Target, a putative transcriptional regulator from Neorhizobium (possibly one domain of it): MATLRINIATASDIIADFEASRNPGKPTYSFATWQDLHAALTPNRVAILAAMKNRGGMTMREVSRLVKRDFRPVHADLAGLLKIGLLDRHEAGVIFPYTDVHIDISDISKAA

Starting binder, a 125-residue nanobody: QVQLVESGGGSVQAGGSLRLSCAASGSTFIIFVMGWFRQAPGKEREGVAALISSDGSTYYANSVKGRFTVSLDNAKNTVYLQMNSLKPEDTALYYCAAIVIIPFGGDHPIFVKYWGQGTQVTVSA

This is the structural model for those sequences.
Amino acid sequence: MATLRINIATASDIIADFEASRNPGKPTYSFATWQDLHAALTPNRVAILAAMKNRGGMTMREVSRLVKRDFRPVHADLAGLLKIGLLDRHEAGVIFPYTDVHIDISDISKAA
Amino acid sequence: QVQLVESGGGSVQAGGSLRLSCAASGSTFIIFVMGWFRQAPGKEREGVAALISSDGSTYYANSVKGRFTVSLDNAKNTVYLQMNSLKPEDTALYYCAAIVIIPFGGDHPIFVKYWGQGTQVTVSA
């Protein structure tokens, strides 16, 4: 199973990384700016990803029970994570198919 | 999430041909770049060929120019690598890789890079 890498990168950086084969075998999820990353990955949403990692598909109610939060705000968080593609639909509900997450903000100066 | 599945690997004699396929499937996405990498035993992974979906631009490693052709079927989200005039030094595990776009807020796309599991190509003298 793979570790998901999340970073901040421009389209030019991403093409250059692709050509140079940097981080081979590691799926990478790149936001254009820090503001975009911050808006997408709230503390509650990060907690959901941390709880769901290394698990199979699960229903949204199962996620709610797992993180011990009310269903409606969890459902809203899950819908947001699905919209940006960090979660995927699964026959059993939703899935986060990674064993770990590594957030790399070493390039935060590019966020301007 | 997007999954990449390679196929078409195998064993051939030098001078032979193989065609690799890589199908991308999953949630809603737009292909930005798709390409092929390879790793021979004891060597680092290297880029072989790539295609930028928006303008059709291609890249080839110098060692494969004129012998390999990359192409993309947008309707099937499938990239192909036609490998002709194969040499023993082309022996490697071949990986598909893709960069896709997921819209976020309309103005700031999210770019996601995915890798396939690899398919073995063996070229005997």

The site on the target spans a helix bearing I14, I15, D17 and F18, a loop from S21 to P27, a strand from T28 to F31, and helical surface around D36, A39 and I84. The nanobody meets it with CDR3, CDR1 and part of its framework. Residues are numbered sequentially along each chain, not by an antibody scheme.

Every structure and effect on binding here comes from a model's predictions, with nothing measured. Each round mutates the incumbent, the best design so far, and is compared with it.

## Round 1: positions 33 and 35

V33→L + G35→I is predicted to diminish binding sharply. In the starting design, CDR1 residue V33 rests against the target's F18, and G35 grazes the same ring. The mutant cannot be placed on the target with confidence. Both mutations add bulk, so crowding around that ring is a plausible cause.

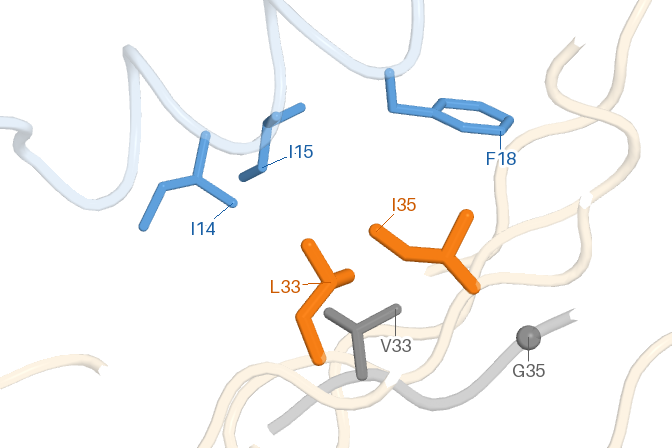
V33→L + G35→I near target I14, I15 and F18, with old side chains in gray, new ones in orange and target residues in blue. Dashes in these pictures mark polar contacts in a single prediction; only those that persist from model to model count as bonds in the text.

## Round 2: positions 33 and 110

V33→A + I110→Y also ranks far worse, again without a reliable bound structure. Alanine offers less surface to the target's F18. In CDR3, I110 sits among target Y29, F31 and I84, where a tyrosine ring and its hydroxyl may not fit. Either mutation could be responsible.

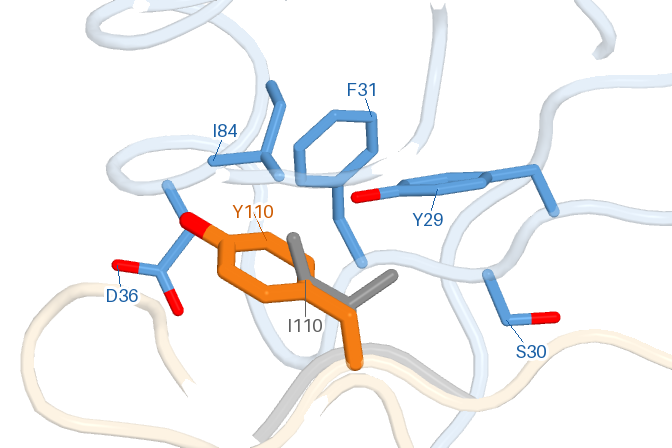
I110→Y with target Y29, S30, F31, D36 and I84.

## Round 3: positions 99 and 112

I99→V + V112→A is computed to be favorable and becomes the incumbent. Both CDR3 side chains shrink but keep their partners: V99 still meets target I14 and F18, and A112 still meets target Y29. The binder's F32 now reaches target I14 too, suggesting that the trimmed loop lets the nanobody settle closer to the helix.

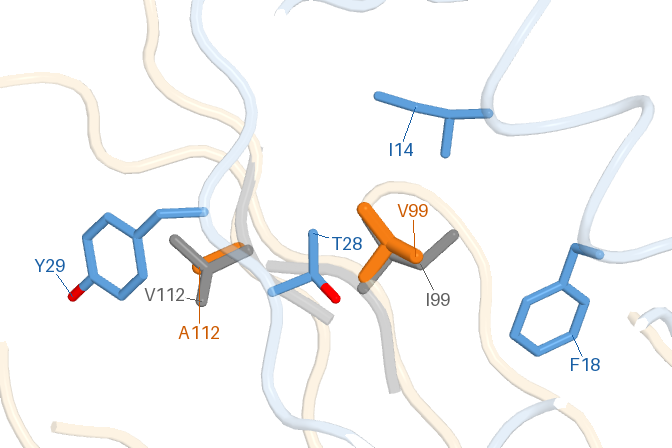
I99→V + V112→A with target I14, F18, T28 and Y29.

## Round 4: positions 33 and 102

V33→N + I102→P gives a poorer predicted binder. V33 had touched the target's F18, and CDR3 residue I102 the target's I84, but neither replacement keeps a stable contact. Polar asparagine is an unlikely match for a phenyl ring, and proline restricts the loop's backbone, so both may contribute.

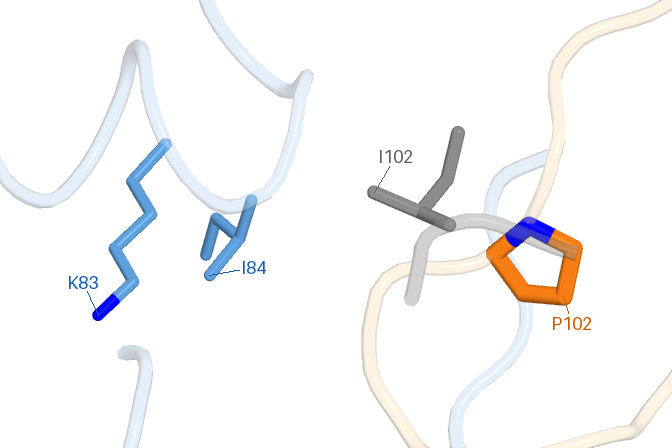
I102→P beside target K83 and I84.

## Round 5: positions 32 and 59

F32→M + Y59→N leaves the ranking essentially unchanged, and the incumbent stays. F32 covers target A11, I14 and I15, whereas methionine keeps only I15. In CDR2, N59 merely brushes the target's E19, which tyrosine had lain against. The binder's K113 gains a hydrogen bond to the backbone of target R22. Either this offsets the losses or the lost contacts matter little.

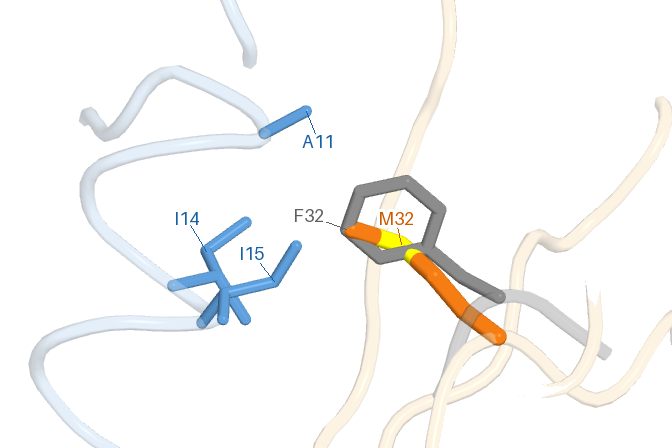
F32→M with target A11, I14 and I15.

## Round 6: positions 111 and 114

F111→L + Y114→A scores far below the incumbent and yields no dependable binding geometry. F111 had leaned on target A11 and I14 while its backbone paired with target S30, and Y114 had hydrogen-bonded to target Y29. Leucine can make the same backbone bond in principle, so the missing rings may be what holds this stretch of CDR3 against the strand.

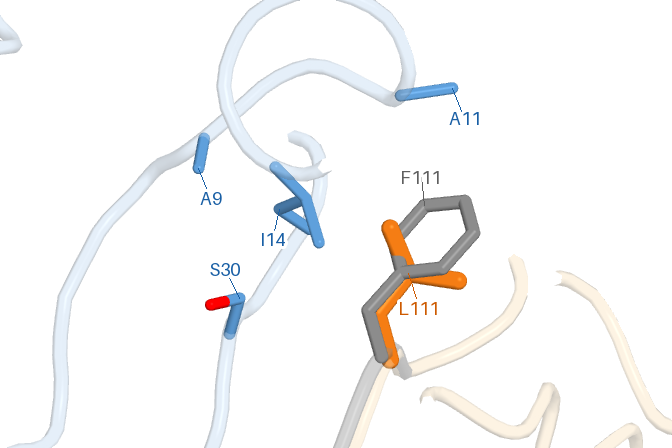
F111→L with target A9, A11, I14 and S30.

## Round 7: positions 109 and 112

P109→L + A112→V is predicted to boost binding, and both mutations are kept. Position 112 regains its original valine, still against target Y29, so the earlier alanine is not essential. L109 only skims target F31 and D36, much as proline skimmed target A32.

The gains lie elsewhere. The binder's F104 picks up target F31 and A39, and framework R45 hydrogen-bonds to the backbone of target R22, although the binder's F111 loses target A11. Removing the proline may free CDR3 to seat better, but the pair does not isolate that effect.

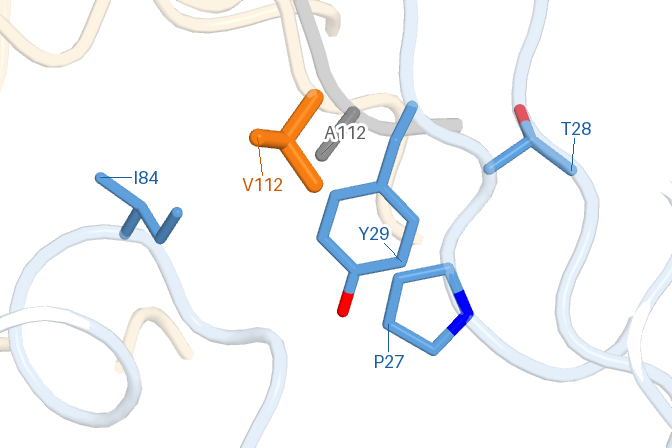
A112→V with target P27, T28, Y29 and I84.

## Round 8: positions 59 and 104

Y59→R + F104→L scores about level with the incumbent and is not adopted. R59 turns a faint contact with target E19 into a salt bridge, and the binder's H108 reaches target Q35. Meanwhile, CDR3 residue F104 had spread over target F31, D36, A39, A40 and I84, of which leucine retains only I84. The new charge pair may compensate for the lost packing.

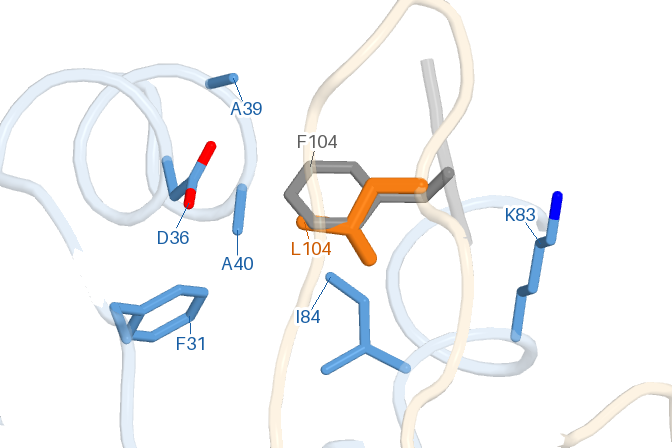
F104→L with target F31, D36, A39, A40, K83 and I84.

## Round 9: positions 109 and 110

L109→M + I110→V makes a better predicted binder, the new incumbent. M109 stays at the edge of target F31 and D36, and V110 keeps isoleucine's partners, target Y29, F31 and I84. The binder's H108 no longer packs against target D36. These contacts do not explain the gain, though valine is evidently large enough for this hydrophobic patch.

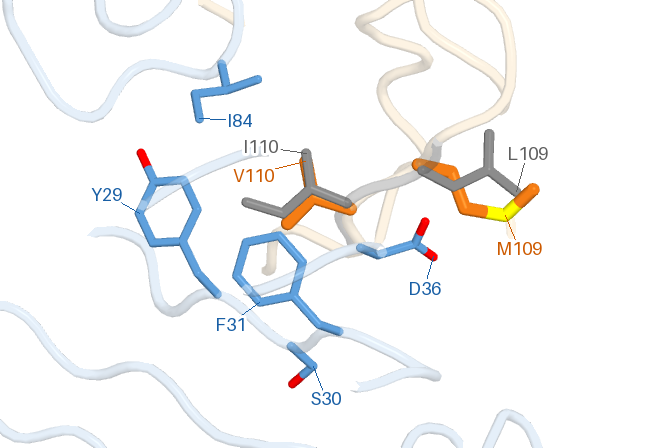
L109→M + I110→V with target Y29, S30, F31, D36 and I84.

## Round 10: positions 98 and 109

A98→V + M109→W is computed to be strongly unfavorable. V98, like alanine, hardly reaches target F18, and tryptophan adds only a glancing contact with target A32. Farther off, the binder loses the R45 bond to target R22, the contact of Y95 with target P24, and a salt bridge that K113 by now makes with target D17. The added bulk may shift CDR3 and the framework out of position.

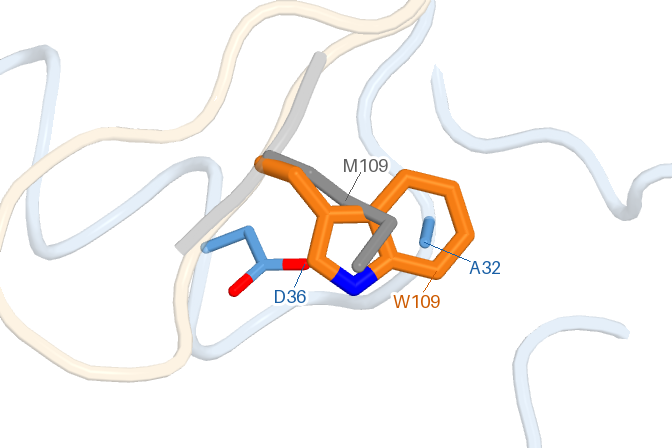
M109→W near target A32 and D36.

## Round 11: positions 32 and 33

With F32→N + V33→Q, the design ranks much worse. N32 gives up target A11 and I14 and scarcely touches I15, while Q33 reaches both I15 and F18. Despite a few new contacts elsewhere, the binder's R45 leaves target R22, and Q1 loses its hydrogen bond to target D88. Methionine at 32 was tolerated in round 5, which suggests that polar amides suit this greasy helix face poorly.

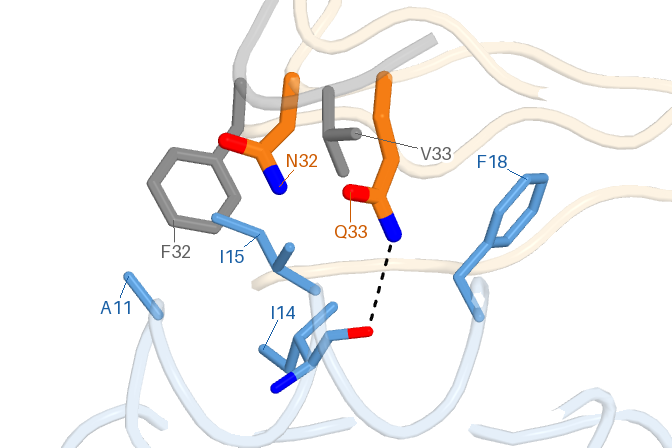
F32→N + V33→Q with target A11, I14, I15 and F18.

## Round 12: positions 102 and 111

I102→Y + F111→H is a far poorer predicted binder. Tyrosine actually makes firmer contact with target I84 than isoleucine does at this stage. H111 keeps target I14 and the backbone bond to target S30, but no longer packs against S30. Together with round 6, this hints that 111 needs a large nonpolar ring, though neither round changes it alone.

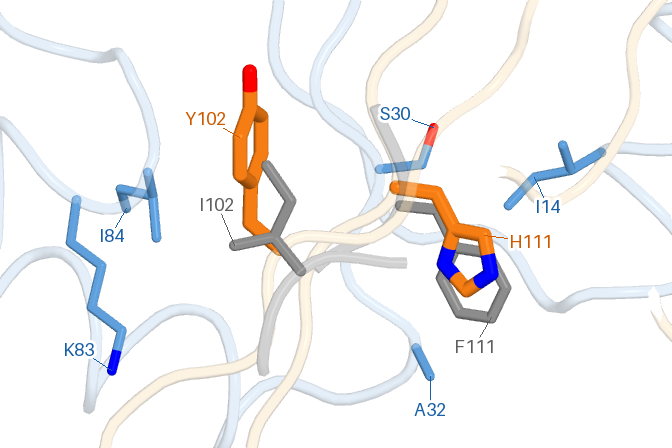
I102→Y + F111→H with target I14, S30, A32, K83 and I84.

## Round 13: positions 104 and 113

F104→R + K113→S is predicted to diminish binding greatly. Arginine keeps target I84 but abandons F31, A39 and A40. S113 bonds to the backbone of target T28, yet cannot replace lysine's salt bridge to target D17 or its hydrogen bond to target S21. The binder's R45 again leaves target R22. Leucine shed similar packing in round 8 without a net cost, so arginine's charge or the missing lysine may matter more.

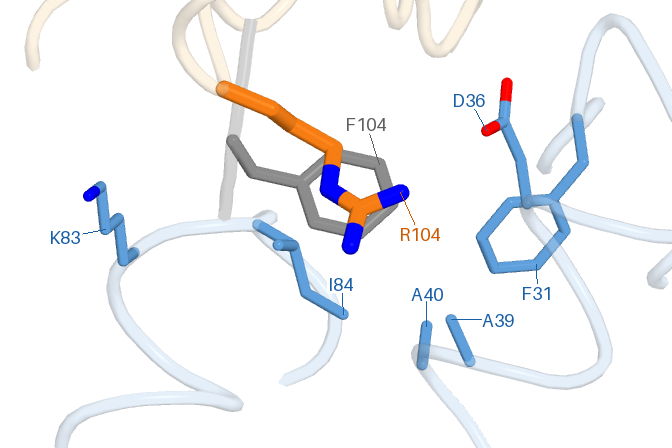
F104→R with target F31, D36, A39, A40, K83 and I84.

## Round 14: positions 110 and 114

V110→K + Y114→E falls far below the incumbent in score, and the model finds no convincing way to dock it. V110 had nestled among target Y29, F31 and I84, and Y114 had lain against target P27. Both nonpolar contacts are offered a charged group instead, and burying lysine at 110 is likely to be especially costly.

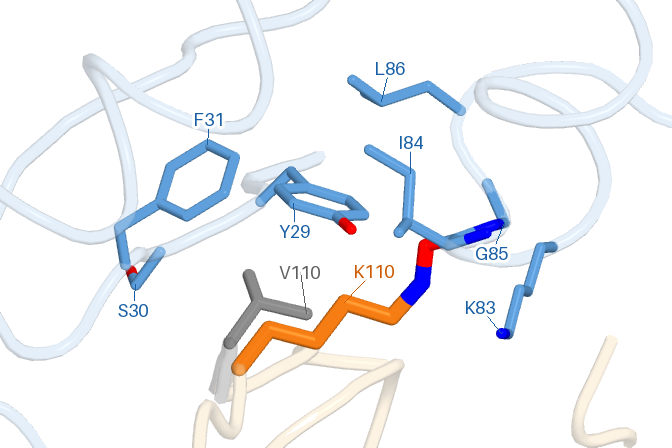
V110→K with target Y29, S30, F31, K83, I84, G85 and L86.

## Round 15: positions 109 and 113

M109→G + K113→E ranks worse. Glycine remains marginal to target F31 and D36, as methionine was. E113 preserves the backbone pairing with target T28 but loses the links to target D17 and S21, and the binder's R45 and Y95 lose target R22 and P24. Placing an acid near D17 is the likelier problem, though glycine may also loosen the loop.

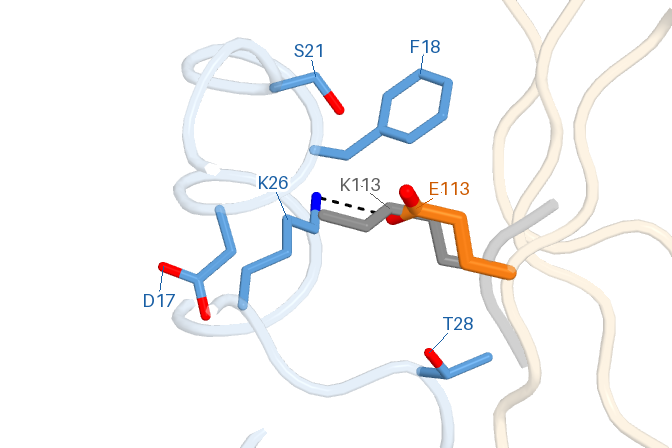
K113→E with target D17, F18, S21, K26 and T28.

## Round 16: positions 99 and 107

V99→D + D107→E is computed to be highly unfavorable. D99 still touches target I14 but loses F18, and E107 drops the slight contact that aspartate had with target D36. The salt bridge from the binder's K113 to target D17 also goes, as do the R45 hydrogen bond and the Y95 contact. A carboxylate against the helix's hydrophobic side chains probably accounts for more than the peripheral change at 107.

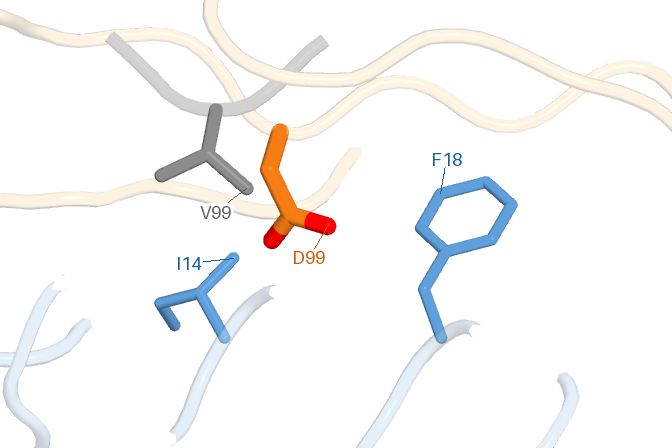
V99→D beside target I14 and F18.

## Round 17: positions 97 and 113

A97→L + K113→D scores well below the incumbent, a large drop. L97 meets target F18 as alanine did. D113 holds on to target T28 but forfeits D17 and S21, and the binder's R45 and Y95 again lose the target loop. Backbone pairing survives in all three lysine replacements, so the charged side chain appears to be what is missed. Leucine may also crowd the F18 ring.

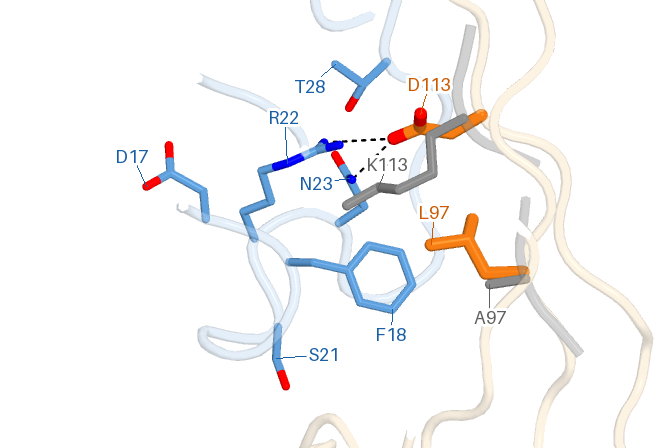
A97→L + K113→D with target D17, F18, S21, R22, N23 and T28.

## The resulting design

The best design overall is the one from round 9: QVQLVESGGGSVQAGGSLRLSCAASGSTFIIFVMGWFRQAPGKEREGVAALISSDGSTYYANSVKGRFTVSLDNAKNTVYLQMNSLKPEDTALYYCAAVVIIPFGGDHMVFVKYWGQGTQVTVSA

It differs from the start by I99→V + P109→M + I110→V, position 112 having returned to valine. It ranks far better than the starting nanobody, and its interface is predicted with confidence.

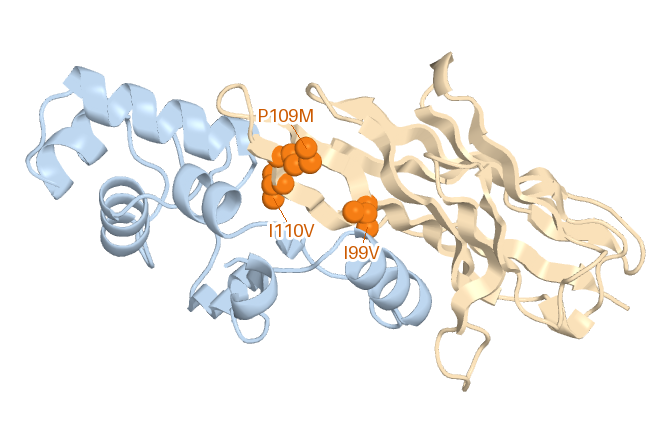
The final complex, with the target in pale blue, the binder in pale orange and side chains that differ from the start as orange spheres.

## What this target wants

Mutations came in pairs, so preferences at single positions are inferences. Around the target's F18, the predictions favor compact nonpolar binder residues, V33, A97 and V99, with F37 alongside. A sizeable hydrophobic side chain at 32 covers the neighboring target I15.

Along the target strand, they favor CDR3 backbone pairing from F111 to S30 and from K113 to T28, with phenylalanine at 111 against target I14. Position 110 suits valine or isoleucine against target Y29, F31 and I84. Lysine at 113 supplies a positive charge for target D17 and a hydrogen bond to target S21. The binder's V112 and Y114 rest on target Y29 and P27, while framework R45, Y95 and W115 hold the target loop around P24.

There is more latitude at 59, which tolerates asparagine or arginine in the pairs tried, and at 104, where phenylalanine covers the most surface but leucine is accepted alongside R59. Leucine and methionine at 109 both appear in improved designs.

The predictions argue against extra bulk or polar groups near target F18, a ring or charge at 110, an acid or serine at 113, and giving up the aromatic residues F111 and Y114.